Interviewer: The target is a bacterial HicB-like antitoxin domain: MIARRYPIVIEQTGTGYSAYSPDVMGCVAVGDTEEETRRNFQDALIAHFDAMREVGEPIPEPHTSVDYVEVAA

The starting design is a 90-residue minibinder: QRTVTLGIVPADDDDDGPRRVVAQSDDDFEIRIRQEGDNWVVRITDKENDEVHELTVDADSADVDVDDDDVDVDAEAAADGIVIVRVDFD

The two are predicted to dock like this:
Amino acid sequence: MIARRYPIVIEQTGTGYSAYSPDVMGCVAVGDTEEETRRNFQDALIAHFDAMREVGEPIPEPHTSVDYVEVAA
Amino acid sequence: QRTVTLGIVPADDDDDGPRRVVAQSDDDFEIRIRQEGDNWVVRITDKENDEVHELTVDADSADVDVDDDDVDVDAEAAADGIVIVRVDFD
Repeated sequence: MIARRYPIVIEQTGTGYSAYSPDVMGCVAVGDTEEETRRNFQDALIAHFDAMREVGEPIPEPHTSVDYVEVAA
Repeated sequence: QRTVTLGIVPADDDDDGPRRVVAQSDDDFEIRIRQEGDNWVVRITDKENDEVHELTVDADSADVDVDDDDVDVDAEAAADGIVIVRVDFD
């Protein structure tokens, strides 16, 4: 019902993209486009949390904020 | 006991060089995950014991090759293109 929002970092890596979250250690995804990579990461994160729950590992809480500042050029 | 999740589409890129994908660290461990062809290479640094362990995970079959007898590893496919790897140092 209530979804937690995790920050995601998507990086271009040569011919594709990779994704991870600064608030979730050990979960990564790759894809050919940013949209595909984001979707793959969401699926990986769901599976990651399910696996953690199976062994009783606590689910990490999101705690990172991303912001932007303007610098005149 | 660390859970590592590799959410990947099988690579069809013939890039020969390793790529750094993720580097994450907390008080106890550092994890580096990179893609090499059809494999994921997971390097885990145990900061308490100053030890480094490296795992190679086949992206298609979820087979894991560990070159260190001090680590128990369990890997399984969770969903299409997703592999869960669980590493036990004790």

How does it sit?

Designer: Its first strand pairs with the target's sheet, binder Thr5 and Gly7 making backbone hydrogen bonds to target Gly26, Val28 and Val30. On one side, binder Thr3, Ile82, Ile84 and Arg86 meet a target helix; on the other, Val22, Gln24 and their neighbours cover target Met25 and Val28. All structures and binding outcomes here are computed, not measured.

Interviewer: The first step swaps binder Val22→Leu/Gln24→Asn/Ile84→Phe. Val22 touches target Tyr20 and Val28, Gln24 hydrogen-bonds to the backbone of Ser21, Val24 and Gly26, and Ile84 meets Ala47 and Ala51. Harmful or helpful?

Designer: Harmful, by prediction, and no reliable pose emerges. Asparagine may be too short to reach that backbone, or phenylalanine too bulky for the helix. The start remains the working design.

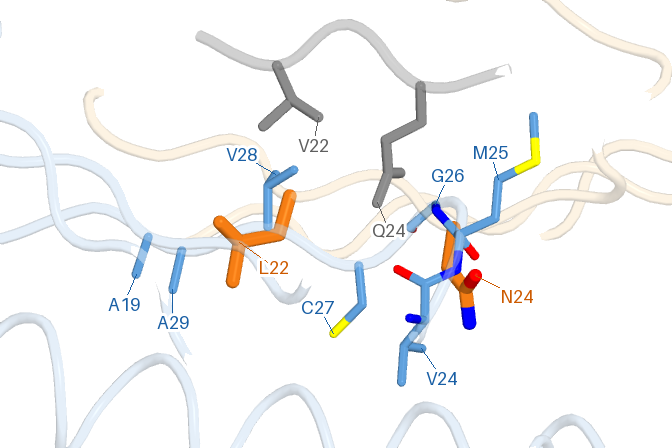
Gln24→Asn/Val22→Leu overlaid on the earlier pose near target Met25, Gly26 and Val28, with old side chains gray, new ones orange and target residues blue. These views use one predicted model apiece and draw its polar contacts as dashes; only those that persist from model to model count as bonds in the text.

Interviewer: Gln1→Glu/Arg86→Tyr changes residues that graze target Glu57 and rest against Val55, respectively. True or false: the variant would outperform the working design.

Designer: False, a tie is predicted. The binder sits differently, and neither new residue keeps a lasting contact. We keep neither.

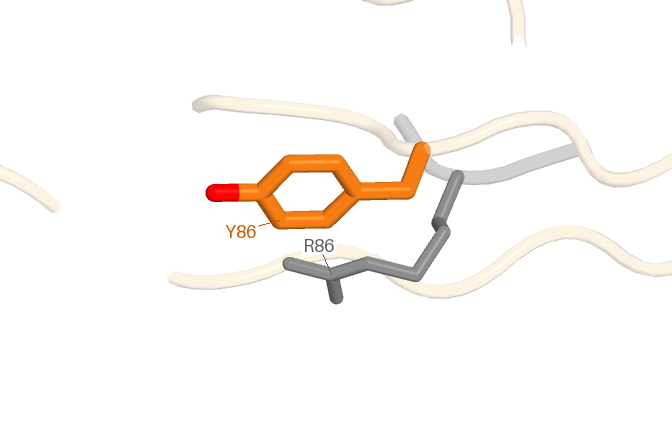
Arg86→Tyr, with the old binder overlaid on the new pose and no target residue close enough to draw.

Interviewer: Ile82 lies against target Asp43 and Ala47. Would Ile82→Val raise or lower predicted binding?

Designer: Neither, most likely. Valine keeps those contacts and adds Ala44, so the smaller branched side chain seems sufficient. Isoleucine stays.

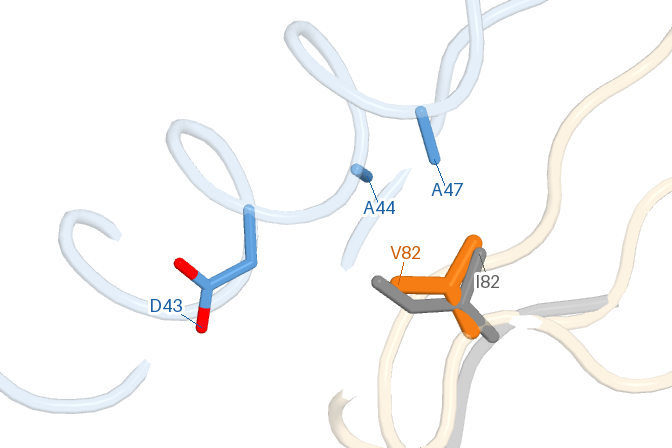
Ile82→Val beside target Asp43, Ala44 and Ala47.

Interviewer: Characterise Thr5→Ser/Ser25→Arg/Glu30→Gly. Besides pairing strands, Thr5 touches target Cys27 and Ala44 and hydrogen-bonds to His48. Binder Ser25 skims target Met25, and Glu30 has no regular partner.

Designer: Greatly impaired binding is predicted, with no dependable pose, so all are dropped. Serine lacks threonine's methyl group and glycine may destabilise a binder strand, but the causes can't be separated.

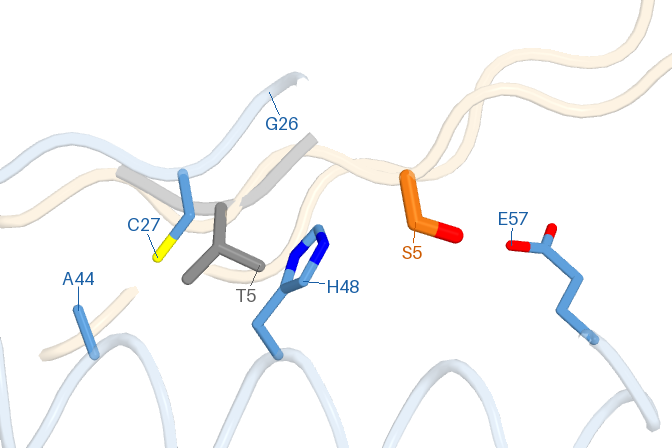
Thr5→Ser overlaid on the earlier pose near target Cys27, Ala44 and His48.

Interviewer: Val9 only brushes target Val30, Glu36 and Asn40, and Asp88 has no lasting contact. What does Val9→Gln/Asp88→Arg do?

Designer: It enhances predicted binding and becomes the working design. Gln9 lies against target Gly31 and hydrogen-bonds to Asp32, while Arg88 forms a salt bridge with Glu54. The pose shifts, bringing binder Val4 onto target Gly26 and Phe29 onto Met25. Both swaps plausibly suit these acidic edges.

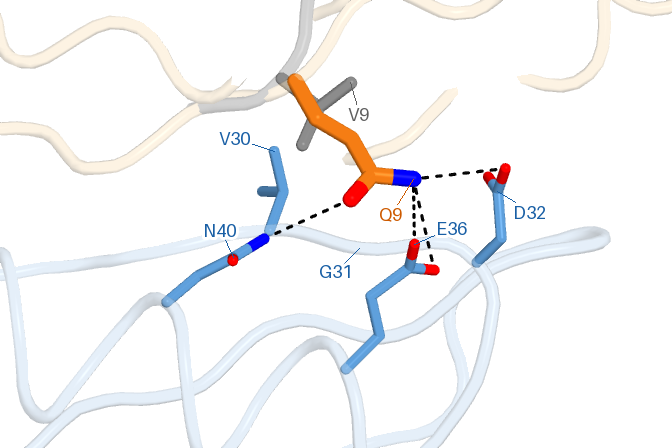
Val9→Gln near target Val30, Gly31 and Asp32.

Interviewer: Is Val4→Gln, at that contact with target Gly26, harmful or helpful?

Designer: Very harmful in the prediction, which finds no convincing pose. A long polar side chain probably fits poorly against this backbone, or weakens the pairing strand that valine favors. Valine stays.

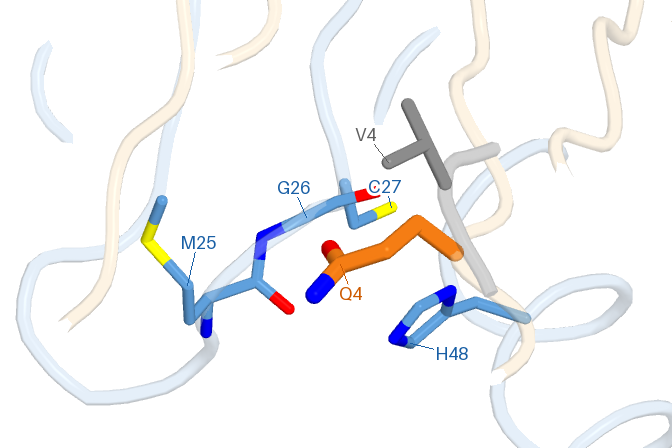
Val4→Gln overlaid on the earlier pose near target Met25, Gly26 and Cys27.

Interviewer: Thr3 rests against target His48. True or false: Thr3→Ile would outperform the working design.

Designer: True, as modelled, and we carry it forward. Isoleucine keeps His48 and reaches Ala51 and Met52. Replacing a hydroxyl with more hydrocarbon likely covers this nonpolar helix face better.

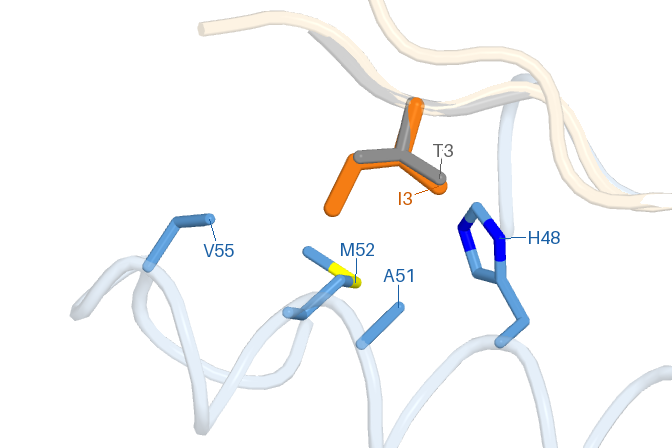
Thr3→Ile against target His48, Ala51 and Met52.

Interviewer: Asp26 touches target Met25, and Ile33 touches Val28. Would Asp26→Met/Ile33→His raise or lower predicted binding?

Designer: Lower it sharply, the prediction says, so both are discarded. Met26 adds target Pro22, His33 moves to Val30, and binder Phe29 loses Met25 and Gly26. Polar histidine may suit this hydrophobic patch badly, though methionine could share the blame.

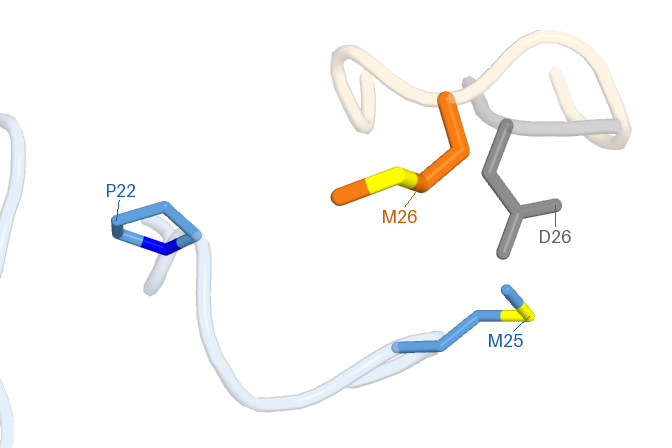
Asp26→Met beside target Pro22 and Met25.

Interviewer: Characterise Thr5→Tyr/Phe29→Ala. Thr5 pairs with the target strand and bonds to His48, while Phe29 covers Met25 and Gly26.

Designer: Severely impaired binding is expected, and neither is kept. In a different pose, Tyr5 has no stable contact and Ala29 hardly reaches its partners. The ring may not fit between strand and helix, and alanine gives up hydrophobic cover.

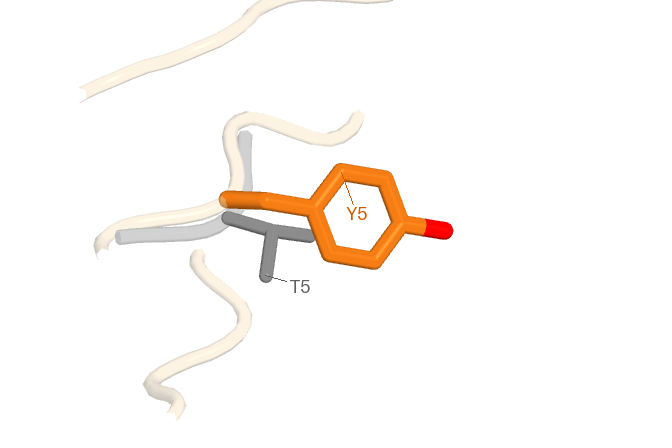
Thr5→Tyr, with the old binder overlaid on the new pose and no target residue within drawing range.

Interviewer: Ile3 meets target His48, Ala51 and Met52, while Arg19 now has no regular partner. Explain what Ile3→Glu/Arg19→Leu does.

Designer: It impairs predicted binding, so we leave it. The binder docks differently, Glu3 loses the helix and Leu19 just grazes target Val30. A charge probably suits that nonpolar patch poorly, consistent with isoleucine's earlier gain.

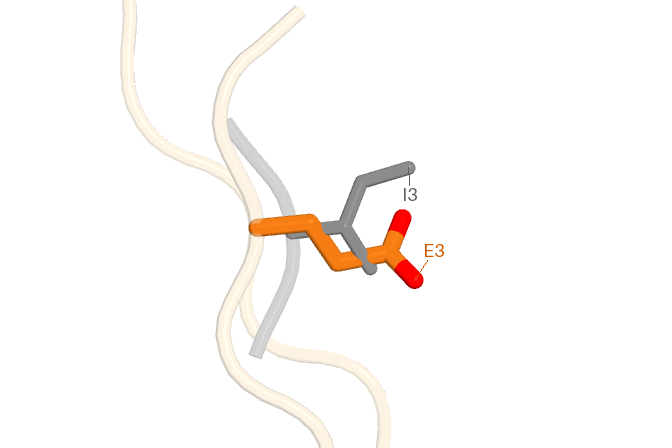
Ile3→Glu, with the old binder overlaid on the new pose and no target residue near enough to show.

Interviewer: Gly7 bonds to the backbone of target Val28 and Val30, and Asp26 touches Met25. Is Gly7→Ala/Asp26→Asn harmful or helpful?

Designer: Helpful, by prediction, and both join the working design. Ala7 retains the bonds and adds contact with target Ala29 and Asn40, while Asn26 stays on Met25. The methyl may fill a small gap and steady the strand, though this step doesn't isolate it.

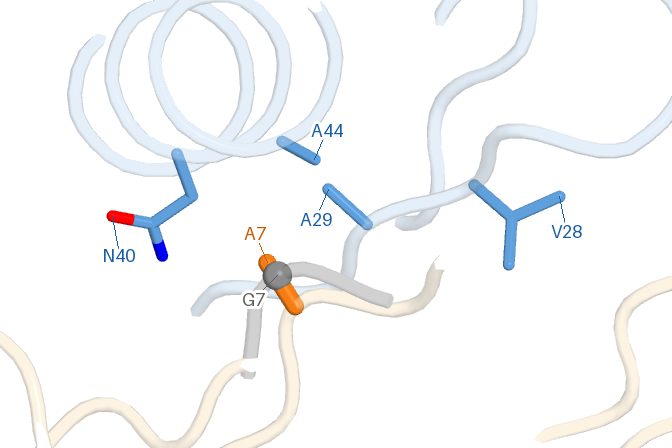
Gly7→Ala near target Val28, Ala29 and Asn40.

Interviewer: In Val4→Leu/Thr5→Ile/Ser61→Thr, Val4 now only skims target Gly26 and His48, Thr5 holds the strand and His48, and Ser61 has no partner. True or false: this would outperform the working design.

Designer: False, the computed result is a tie, and none is kept. The pose shifts: Leu4 meets target Met25, and Ile5 trades strand pairing for His48, Met52 and Val55. New hydrophobic contact may offset the lost bonds.

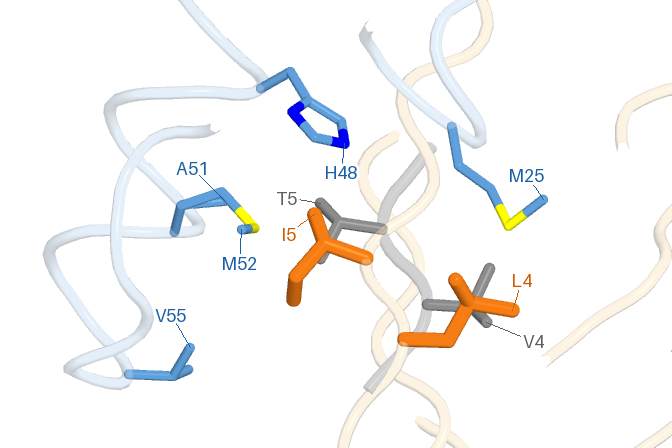
Thr5→Ile/Val4→Leu, with the old binder overlaid on the new pose, near target Met25, His48, Met52 and Val55.

Interviewer: Gly17 brushes target Thr15, Asn26 touches Met25, and Ile31 covers Met25 and Gly26. Would Gly17→Glu/Asn26→Asp/Ile31→Phe raise or lower predicted binding?

Designer: Probably neither, so nothing carries over. Glu17 leans on Thr15, Asp26 keeps Met25, and Phe31 gains Val28 as binder Ile33 loses it. Tolerating aspartate again hints that Ala7 supplied the earlier gain.

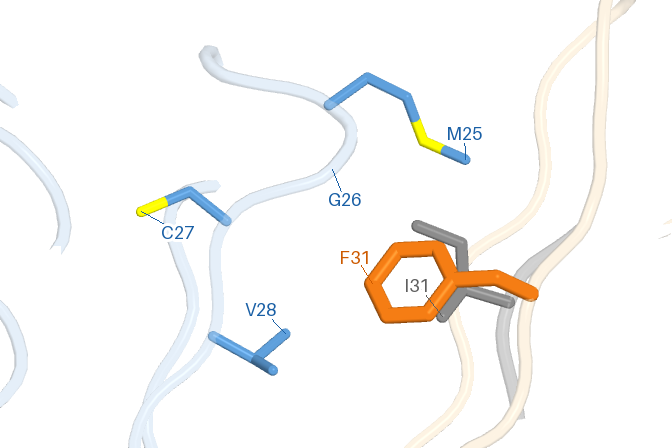
Ile31→Phe beside target Met25, Gly26 and Val28.

Interviewer: Characterise Arg20→Asp/Val21→Leu. Arg20 has a salt bridge to target Asp32, and Val21 grazes Thr13 and Ser18.

Designer: Essentially unchanged binding is predicted, and the working design stands. Asp20 loses the bridge, while Leu21 settles against Thr13. Either that compensates or the bridge contributes little.

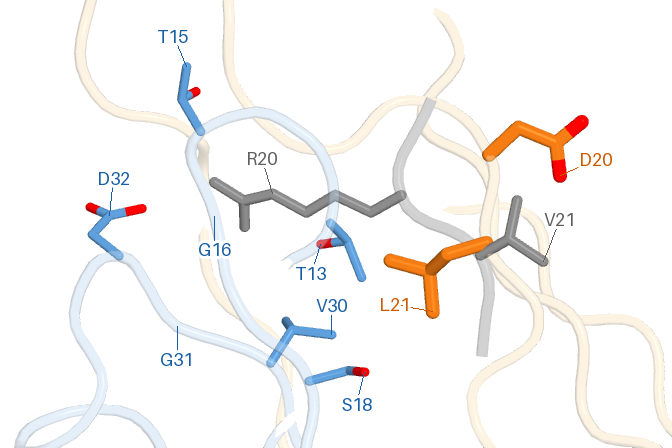
Arg20→Asp/Val21→Leu near target Thr13, Ser18 and Asp32.

Interviewer: What does Arg20→Ala/Arg88→Gln do, given that these arginines pair with target Asp32 and Glu54?

Designer: It leaves predicted binding about the same. Both bridges vanish, with Ala20 merely brushing target Thr13 and Gln88 brushing Val55. Charge pairs at an interface's edge compete with water, which may explain it. The arginines stay.

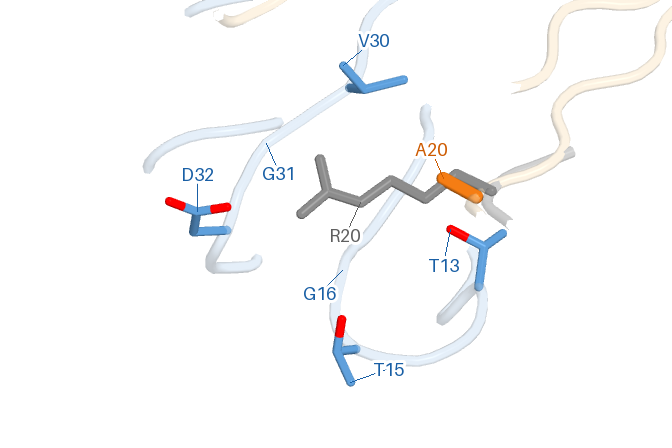
Arg20→Ala near target Thr13 and Asp32.

Interviewer: Is Thr5→Tyr/Gly17→Ser harmful or helpful? Thr5 bonds to target Gly26, Val28 and His48, and Gly17 skims Thr15.

Designer: Strongly harmful, as computed, and both are dropped. The pose shifts, Tyr5 leaves the strand for target His48, Met52, Val55 and Glu57, and binder Ile3 loses its patch. Ser17 makes no lasting contact. Both Tyr5 variants fare badly, suggesting the ring is too large here.

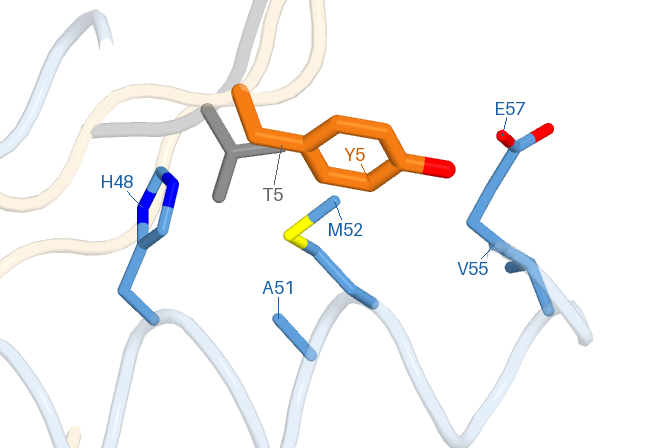
Thr5→Tyr, with the old binder overlaid on the new pose, near target His48, Met52, Val55 and Glu57.

Interviewer: Asp15 hydrogen-bonds to target Thr15, and Asp80 has no regular partner. True or false: Asp15→Ser/Asp80→Glu would outperform the working design.

Designer: False, they are expected to tie. Neither new residue holds a contact, so that loop bond looks dispensable. We keep the aspartates.

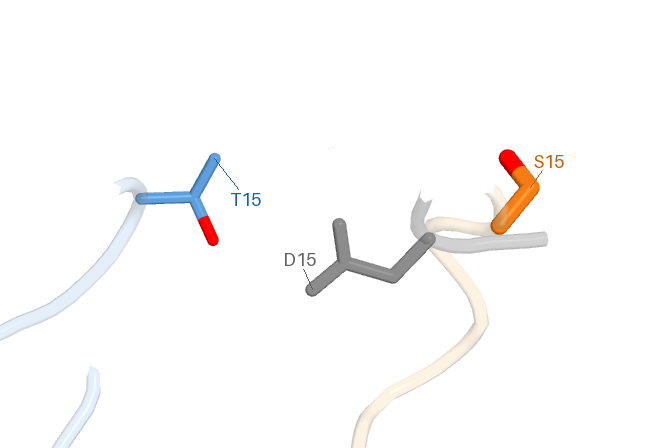
Asp15→Ser beside target Thr15.

Interviewer: Val22 touches target Ser18 and Val28, Ile31 covers Met25 and Gly26, and Val71 has no partner. Would Val22→Leu/Ile31→Leu/Val71→Ile raise or lower predicted binding?

Designer: Raise it, most likely, and all are kept. Both leucines meet target Val28, Leu31 retains Gly26, and binder Ile3 extends to Val55. Ile71 makes no steady contact. The leucines may fit around Val28 more snugly, which suggests Leu22 alone doesn't explain the first step's loss.

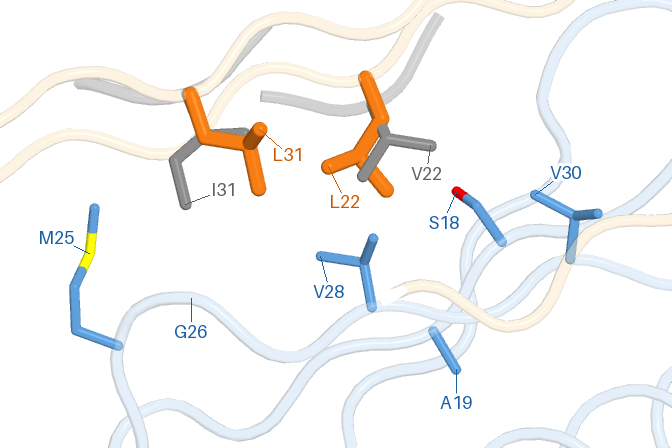
Val22→Leu/Ile31→Leu near target Ser18, Gly26 and Val28.

Interviewer: Which design is best overall?

Designer: That last one, with a confidently modelled interface and far better predicted binding than the start: QRIVTLAIQPADDDDDGPRRVLAQSNDDFELRIRQEGDNWVVRITDKENDEVHELTVDADSADVDVDDDDIDVDAEAAADGIVIVRVRFD

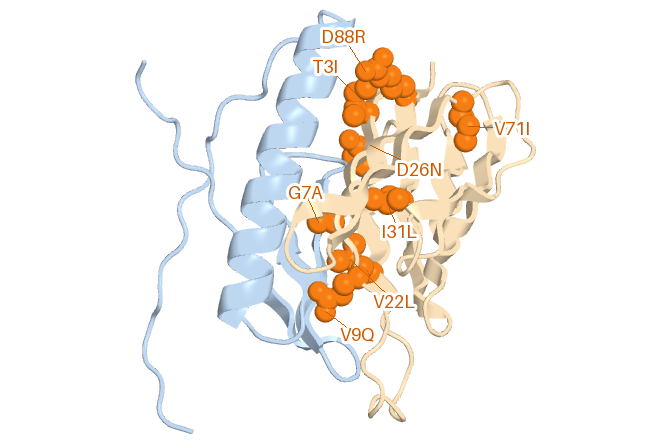
The final complex, with the target pale blue, the binder pale orange and side chains that differ from the start as orange spheres.

Interviewer: So what does this target want?

Designer: The predictions favor a strand paired with target Gly26, Val28 and Val30, carrying compact side chains at binder positions 5 and 7: threonine, which also bonds to target His48, and alanine. They favor isoleucine at position 3 against the helix's His48, Ala51, Met52 and Val55, and hydrophobic residues at 22, 29 and 31 over target Met25, Gly26 and Val28. Binder Gln9 and Gln24 supply hydrogen bonds at the edges, while the salt bridges look optional.

They disfavor glutamine at position 4. Less certainly, since other swaps came along, they disfavor tyrosine or serine at 5, a negative charge at 3 and histidine at 33.